# Fitting an antibody to an acidic face of ferrous iron transport protein A

The site on bacterial ferrous iron transport protein A poses a mixed chemical problem. Acidic side chains on its helices, strands and loops lie beside exposed hydrophobic ones, so a binder must cover the nonpolar surface without leaving buried charges unpartnered. Here an antibody Fv is mutated in successive trials, each compared with the best version so far, the working design. All structures and binding effects described are computed, not measured.

Target sequence: MRNLTHGKLNTEYIIKAVETNDKELKEFLFTLGCYEGETVTIISILAENYVIAVKDARYSIDKDLAEVISI

Starting design: VH: QVQLQESGGGLVNLGGSMTLSCVASGFTSSFGSASWVRQTPEKTLELVAAINYSGSRKYYPDTLKGRVTISRDNAKKTLYLQMSSLNFEDTALYYCARDTYGHQAMVYWGQGTTVTVSS VL: DIELTQSPPSLPVSLGDQVSISCRSSQSVFDSNGFVYLHWYLQKPGQSPKLVIYKLSNRASGVPDRFSGSGSGTDFTLKISRVAAEDLGLYFCSQRFVRPPTFGSGTKLEIK

Predicted structure:
């Protein structure tokens, strides 16, 4: 199963799941709109910082968060 | 109400080894992404090690690689730091710290445990 | 590693003063989307560091609005508009743009 770190820049992906047992992480991603069925696009990767677009807003998340978003 | 409590510090001989522990308590289920940071007697802060939630990714500064190991036990909400080949420059106050996902910064810090290396 | 150089190393003040603390990075901590990975911490005497400002200019929870952060390029400033007794201590800037995260040399804010 691939996750967002396997994604290409400027490509829309549909989130299949948020794969974590960390309740706080899951709730945080939910507040950004990162949940099953929503689209996410990687805008840039610099060092281990992923800038993503979700629901017409941009967020910076690190690689650890990107890894739990299955696509 | 998250609290982080380090332990395991003390006096250690030059060239020796020791293990530090950090226990998280409060509502949160675990540490999340976590780090060990030390403060030297000169008050300089330095990263010692970092680890992600699953433990699949660990980071060590080049100057510490080979003699420092970070690990975690998520069931016990505990973070560990193993150090070997200790030298005088390792004398410091050792903090564990936890990132929060929205800040991308170390928000929760423990109270520290002191390691003193002596001859 | 990104080095962070703070000035001054010590800043004697009177309560009520406006003060500025400078931090300079050895290389950029910006990304092209405008995210800035530069933070400020306060370590009060006998305490662990506490986050004051994150991502350049955002105040951490519970931090009063007399604190502000700014900067561009490699030059960053923490400003305190009316220093209170609870603001005294050791200030560190920090970056988490590249590994390892690094901390500035420190600025001690103390009473004259």
């Amino acid at each position: 199963m691939r996750n967002l770190t396997h994604g290409k820049l400027n490509t829309e992906y549909i989130i299949k799941a948020v794969e974590t047992n960390d309740k706080e992480l899951k709730e945080f991603l939910f507040t950004l709109g990162c949940y099953e069925g929503e689209t996410v696009t990687i805008i840039s990767i610099l060092a281990e910082n992923y800038v993503i677009a979700v629901k017409d807003a941009r967020y910076s998340i690190d690689k650890d968060l990107a890894e739990v978003i299955s696509i | 109400q998250v609290q982080l409590q380090e332990s395991g510090g003390g006096l250690v001989n030059l060239g020796g080894s020791m293990t530090l522990s950090c226990v998280a308590s409060g509502f949160t289920s675990s540490f999340g992404s976590a780090s060990w940071v030390r403060q030297t007697p000169e008050k300089t802060l330095e990263l010692v090690a970092a680890i992600n939630y699953s433990g699949s990714r660990k980071y060590y500064p080049d100057t510490l690689k080979g003699r420092v190991t970070i690990s975690r036990d998520n069931a016990k909400k505990t973070l560990y730091l193993q150090m070997s080949s200790l030298n005088f420059e390792d004398t410091a106050l050792y903090y564990c710290a936890r990132d929060t996902y929205g800040h991308q910064a170390m928000v929760y810090w423990g109270q520290g445990t002191t390691v003193t290396v002596s001859s | 590693d990104i080095e962070l150089t703070q000035s001054p190393p010590s800043l004697p003040v009177s309560l009520g003063d406006q003060v500025s603390i400078s931090c300079r990075s050895s290389q950029s901590v910006f990304d092209s989307n405008g995210f800035v990975y530069l933070h400020w911490y306060l370590q009060k005497p006998g305490q662990s560091p506490k986050l004051v400002i994150y991502k350049l200019s955002n105040r951490a929870s519970g931090v009063p609005d007399r604190f502000s952060g700014s900067g561009s390029g490699t030059d960053f400033t923490l400003k305190i508009s009316r220093v209170a007794a609870e603001d005294l201590g050791l200030y560190f800037c920090s970056q988490r743009f590249v590994r390892p995260p690094t901390f500035g040399s420190g600025t001690k804010l103390e009473i004259k």

Numbering runs sequentially along each chain, without an antibody scheme. Binder residues are labelled heavy or light, and unlabelled residues belong to the target.

## Trial 1: heavy G102D

Heavy G102D replaces a CDR-H3 glycine that only grazes Phe28. The result is a predicted gain, and the mutation is carried forward. The aspartate packs against Phe28, while heavy Gln104 trades its earlier hydrogen bonds for one to the Ser60 backbone. With no salt bridge from the aspartate, added packing or a stiffer loop is the likelier explanation.

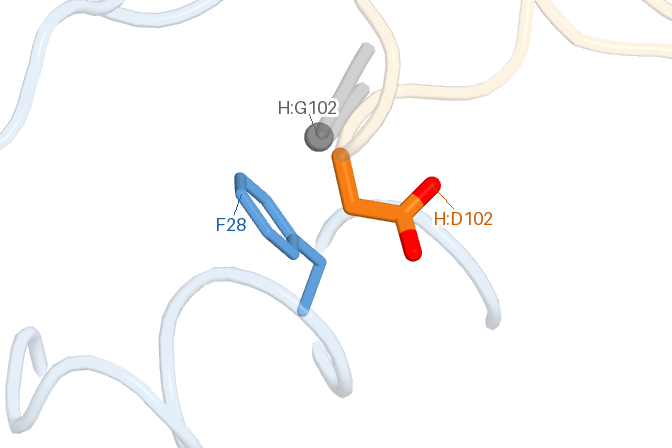
Heavy G102D beside Phe28, with the old side chain gray, the new one orange and target residues blue. Dashes in these pictures mark polar contacts in a single prediction; only those that persist from model to model count as bonds in the text.

## Trial 2: heavy D102G, light N33E/F97L

Heavy D102G restores the glycine opposite Phe28. Light N33E replaces a CDR-L1 residue that hydrogen-bonds to Ser44 and Arg58 and touches Val51, and light F97L shrinks a CDR-L3 contact with Leu46 and Ala47. Predicted affinity is far lower. The variant has no reliable placement on the target, and the mutations' effects cannot be separated.

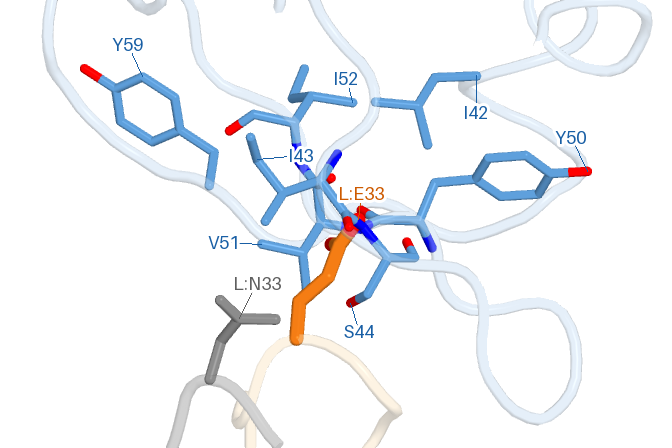
Light N33E, overlaid on the earlier pose, near Ile43, Ser44 and Val51.

## Trial 3: heavy G32P/Y101F/D102G

Heavy G32P alters a CDR-H1 glycine near Asp22, and D102G again removes the side chain facing Phe28. Y101F changes a CDR-H3 tyrosine that hydrogen-bonds to Asp22 and lies against Glu24, Leu25, Phe28 and Leu65. A large predicted loss follows. Heavy Phe101 keeps the hydrophobic contacts but loses Asp22, and the proline makes no lasting contact. Suspicion falls on D102G, shared with trial 2, without proof.

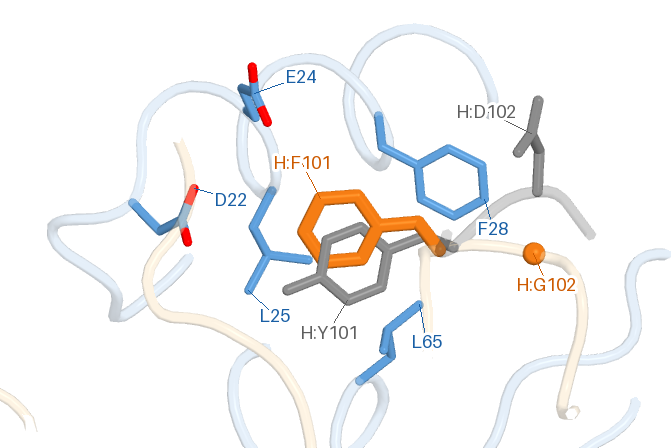
Heavy Y101F/D102G with Asp22, Glu24, Leu25, Phe28 and Leu65.

## Trial 4: heavy R98W, light F97L

Heavy R98W replaces a CDR-H3 arginine paired with Glu24, while light F97L changes the ring against Leu46 and Ala47. Predicted affinity is higher, so both join the working design. The tryptophan has no consistent target contact, and the leucine retains Leu46 and a backbone hydrogen bond to Asn49. Heavy Tyr59 now hydrogen-bonds to Glu48, suggesting a favorable resettling that cannot be credited to either mutation alone.

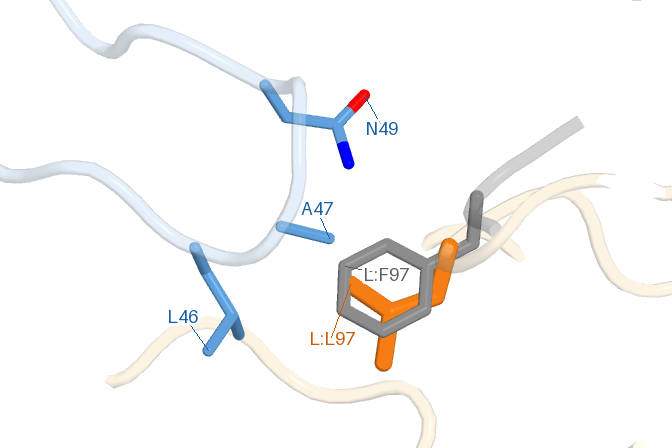
Light F97L with Leu46, Ala47 and Asn49.

## Trial 5: heavy Y59N, light Y37R

Heavy Y59N replaces that CDR-H2 partner of Glu48, and light Y37R replaces a CDR-L1 ring resting on Asn49 and Ser60. Together they bring a large predicted loss. The asparagine loses Glu48, whereas the arginine hydrogen-bonds to Asn49 and Ser60 and pairs with Asp62. These polar contacts may be poor compensation for aromatic packing and for the contacts heavy Gln104 loses.

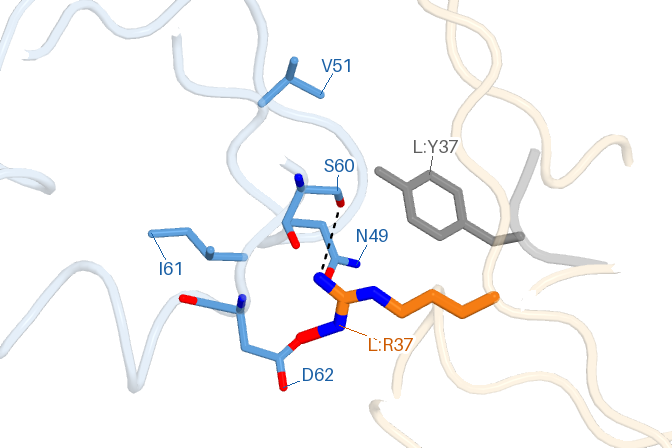
Light Y37R with Asn49, Val51, Ser60, Ile61 and Asp62.

## Trial 6: heavy S33K

Heavy S33K lengthens a CDR-H1 serine that lightly brushes Asp62 and Asp64. Predicted affinity is much lower. The lysine forms salt bridges with both aspartates, but heavy Tyr59 releases Glu48. Burying a charge costs hydration, and this long side chain may also displace its neighbors.

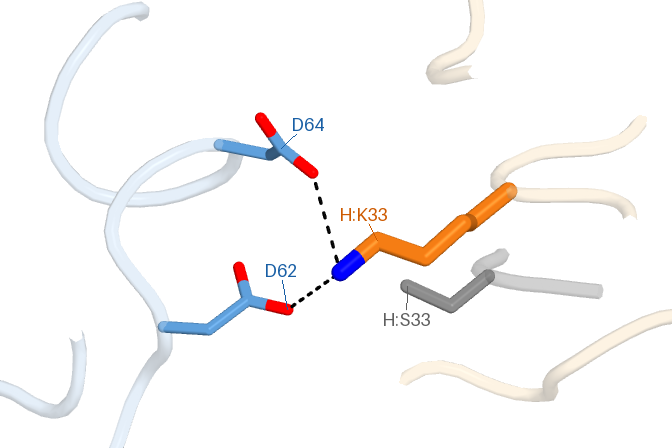
Heavy S33K with Asp62 and Asp64.

## Trial 7: heavy D102G

Heavy D102G, this time alone, removes the aspartate packed against Phe28. The predicted loss is large, and no dependable binding pose remains. Aspartate is thus favored over glycine in both directions, plausibly through packing or loop restraint, and the reversion could explain much of trials 2 and 3.

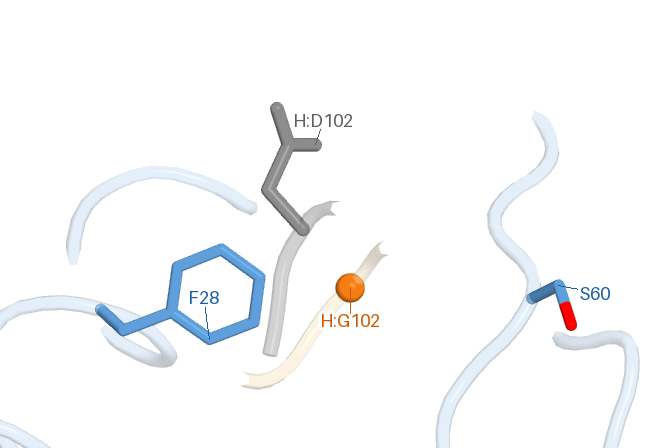
Heavy D102G, overlaid on the earlier pose, with Phe28 and Ser60.

## Trial 8: heavy Y101I

Heavy Y101I replaces the tyrosine that bonds to Asp22 and covers Leu25, Phe28 and Leu65. Predicted affinity falls steeply, and the complex cannot be placed with confidence. Isoleucine is hydrophobic, but its shorter, branched shape probably cannot span this helical patch as a ring does.

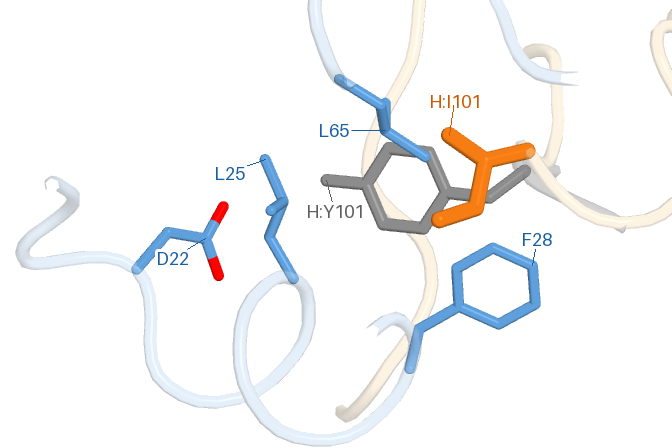
Heavy Y101I, overlaid on the earlier pose, with Asp22, Leu25, Phe28 and Leu65.

## Trial 9: heavy Y101F, light V29L/N33A

Heavy Y101F removes the hydroxyl bonded to Asp22. Light V29L changes a CDR-L1 residue without stable target contact, and N33A removes the amide bonded to Ser44 and Arg58. The combination gives a predicted gain and becomes the working design. Heavy Phe101 still covers Leu25, Phe28 and Leu65, light Ala33 touches Val51, and light Leu29 remains out of contact. The lost hydrogen bonds appear dispensable, although the source of the gain is unresolved.

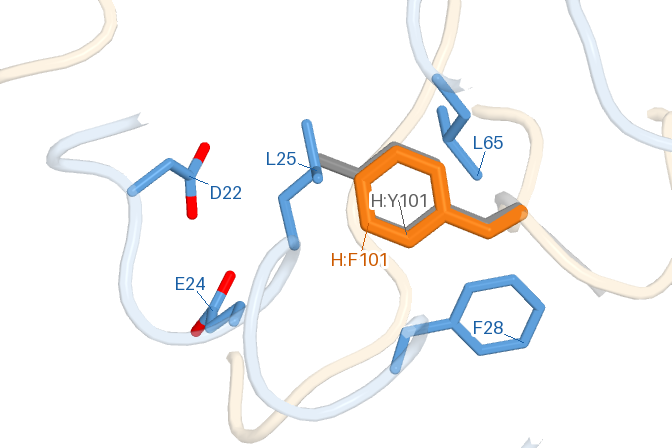
Heavy Y101F with Asp22, Glu24, Leu25, Phe28 and Leu65.

## Trial 10: heavy S33K

Heavy S33K is applied to the updated design, where the serine just skims Asp62. Predicted affinity is lower. The lysine now pairs with Glu48, while heavy Tyr59 loses that same residue, so the salt bridge seems to come at a neighbor's expense.

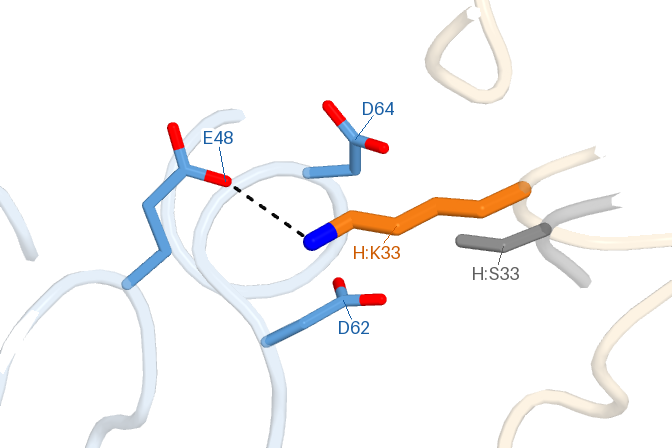
Heavy S33K with Glu48, Asp62 and Asp64.

## Trial 11: heavy R57M, light D31K

Heavy R57M neutralizes a CDR-H2 arginine that pairs with Glu48, Asp64 and Glu67 despite lying near Lys63. Light D31K reverses a CDR-L1 charge against Leu46. The pair produces a large predicted loss and no trustworthy pose. Removing the arginine's salt bridges is a plausible cause, though the lysine may contribute.

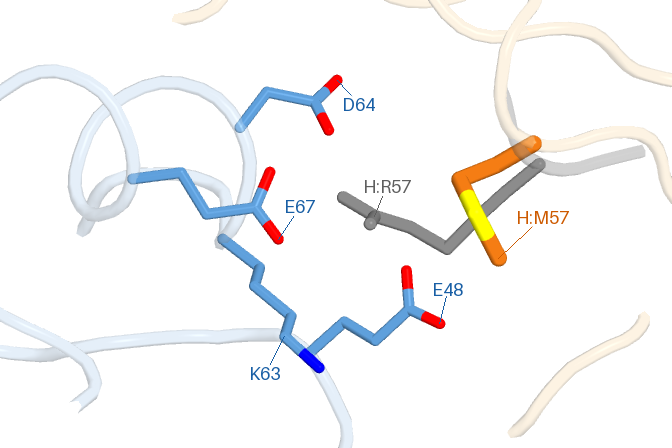
Heavy R57M, overlaid on the earlier pose, with Glu48, Lys63, Asp64 and Glu67.

## Trial 12: heavy S30D/S33K

Heavy S30D/S33K changes two CDR-H1 serines, marginally in touch with Glu24 and Asp62 respectively. The outcome is a predicted loss. The aspartate's backbone bonds to Asp22, and the lysine pairs with Asp62 and Asp64. However, heavy Arg57 loses Glu48 and heavy Tyr53 loses Leu25, which again suggests disturbed neighbors.

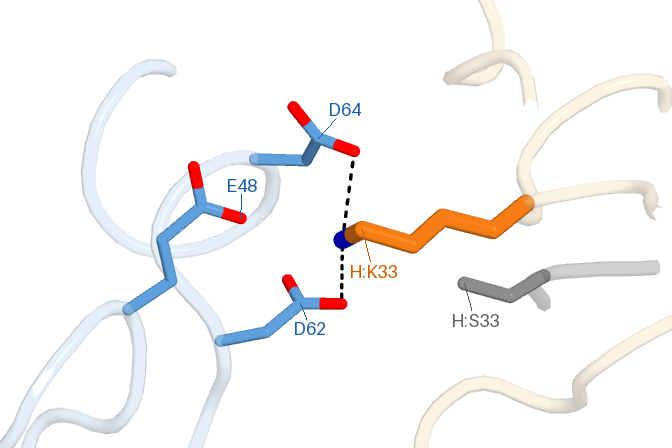
Heavy S33K with Glu48, Asp62 and Asp64.

## Trial 13: heavy S33K/H103R

Heavy S33K, at the serine near Asp62, is joined by H103R, at a CDR-H3 position with no persistent contact. Predicted affinity is lower here too. The new arginine finds no partner, and the lysine engages Glu48. Meanwhile heavy Tyr59 loses Glu48 and light Arg96 loses Asp62, apparently an unfavorable exchange.

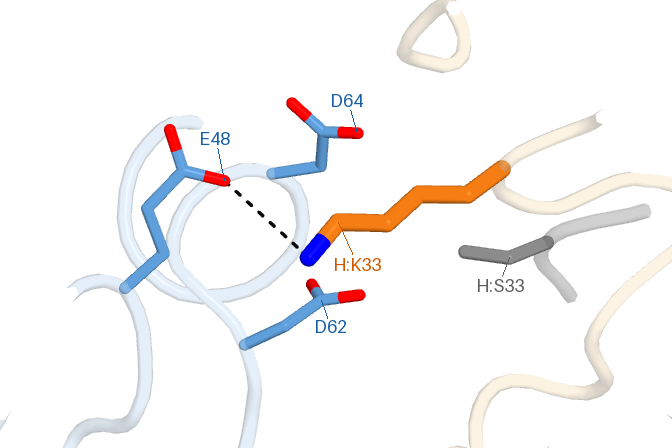
Heavy S33K with Glu48, Asp62 and Asp64.

## Trial 14: heavy F27M, light R96K/L97R

Heavy F27M alters a CDR-H1 residue that scarcely meets Glu24. In CDR-L3, light R96K/L97R changes the partner of Asp62 and the leucine against Leu46. Predicted affinity drops sharply, leaving the pose uncertain. A charge beside Leu46 or weaker pairing with Asp62 could be responsible, but no mutation is isolated.

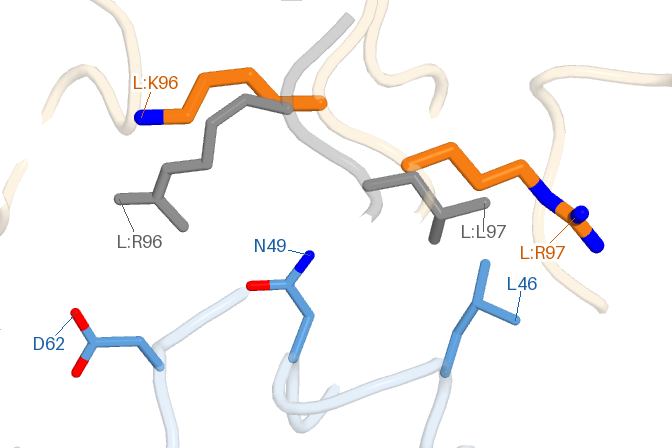
Light R96K/L97R with Leu46, Asn49 and Asp62.

## Trial 15: heavy S33K, light S32D

Heavy S33K, near Asp62, accompanies light S32D, at a CDR-L1 serine that grazes Ser44. This variant shows a large predicted loss. The aspartate adds no firmer contact, while the lysine bridges Glu48, Asp62 and Asp64. Every variant with this lysine costs a neighbor its contact with Glu48, here heavy Tyr59, which points to crowding or competition.

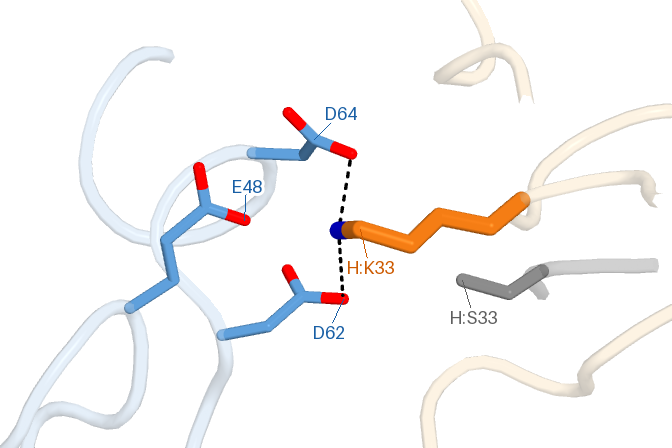
Heavy S33K with Glu48, Asp62 and Asp64.

## Trial 16: heavy G55S/T100Y, light A33E

Heavy G55S/T100Y changes CDR-H2 and CDR-H3 residues without regular target contacts, and light A33E extends the alanine on Val51. Predicted affinity is essentially unchanged, so the working design stands. Heavy Tyr100 hydrogen-bonds to Glu24, while light Glu33 pairs with Arg58 and packs against Ile43 and Val51. Losses elsewhere, including heavy Phe101 leaving Leu65, may offset these additions.

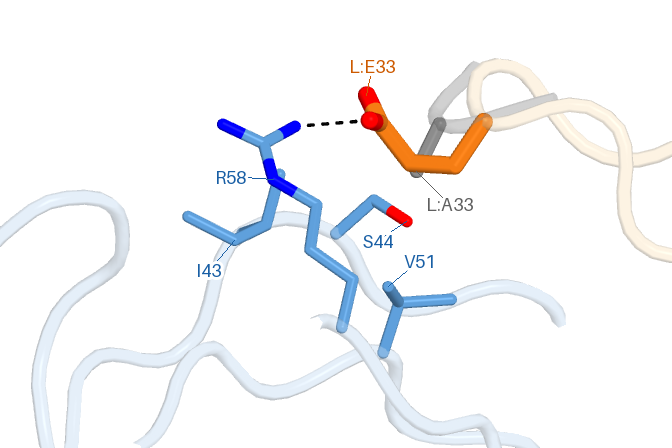
Light A33E with Ile43, Ser44, Val51 and Arg58.

## Trial 17: light V98E

Light V98E puts a charge in place of a CDR-L3 valine that hardly reaches Ala47. The predicted effect is neutral, and the mutation is not kept. The glutamate is equally peripheral and can probably stay hydrated.

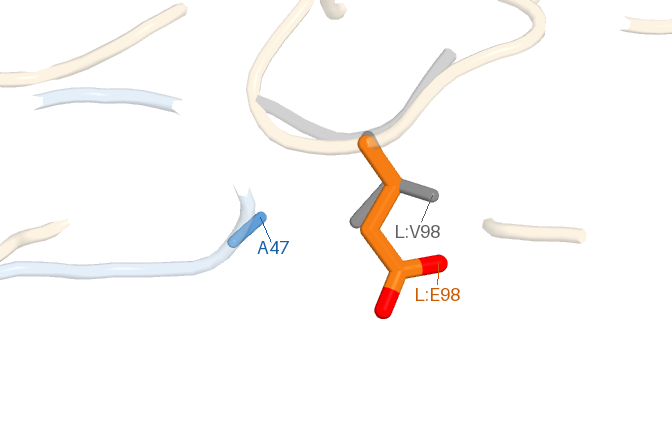
Light V98E beside Ala47.

## Trial 18: heavy T28A/N52R, light L97N

Heavy T28A trims a faint CDR-H1 contact with Glu24, and N52R replaces a CDR-H2 asparagine hydrogen-bonded to Asp64. Light L97N makes the residue against Leu46 polar. Predicted affinity is far lower, with no convincing pose. The arginine may be too bulky, or the asparagine may cover Leu46 poorly.

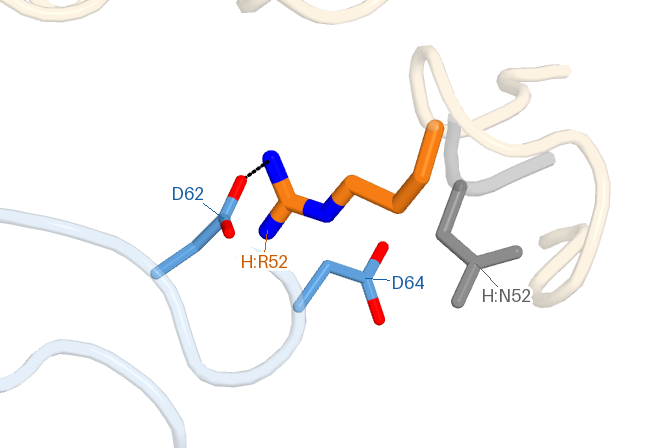
Heavy N52R with Asp62 and Asp64.

## What the target wants from a binder

The best design comes from trial 9 and carries heavy R98W/Y101F/G102D and light V29L/N33A/F97L. Its predicted affinity is far higher than the starting design's, and its interface is modelled with confidence.

Final design: VH: QVQLQESGGGLVNLGGSMTLSCVASGFTSSFGSASWVRQTPEKTLELVAAINYSGSRKYYPDTLKGRVTISRDNAKKTLYLQMSSLNFEDTALYYCAWDTFDHQAMVYWGQGTTVTVSS VL: DIELTQSPPSLPVSLGDQVSISCRSSQSLFDSAGFVYLHWYLQKPGQSPKLVIYKLSNRASGVPDRFSGSGSGTDFTLKISRVAAEDLGLYFCSQRLVRPPTFGSGTKLEIK

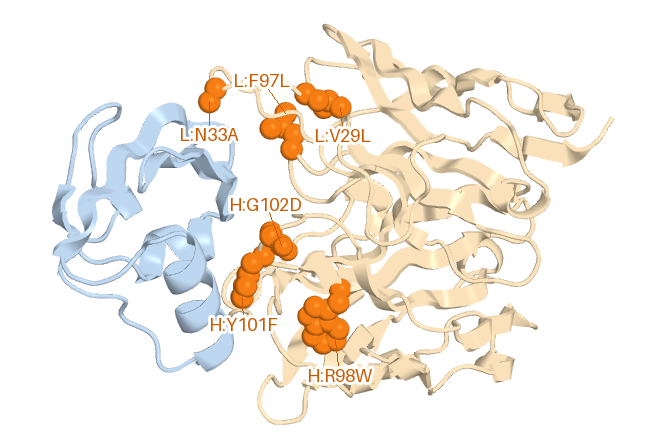
The final complex, with the target pale blue, the binder pale orange and side chains that differ from the start as orange spheres.

On the helical patch of Leu25, Phe28 and Leu65, the predictions favor an aromatic ring at heavy 101 and aspartate at heavy 102. Along the strands, they favor a hydrophobic residue at light 97 against Leu46, with light Phe35, light Tyr37 and heavy Gln104 around Ser60. Light 33, beside Val51, appears more tolerant.

The acidic residues are served by heavy Arg57 and light Arg96 and Arg99, supported by hydrogen bonds from heavy Asn52 and Tyr59, though none of these is tested alone. The predictions disfavor glycine at heavy 102, isoleucine at heavy 101 and lysine in place of the small serine at heavy 33. They favor preserving the existing network around Glu48, Asp62 and Asp64 over pushing more positive charge into it.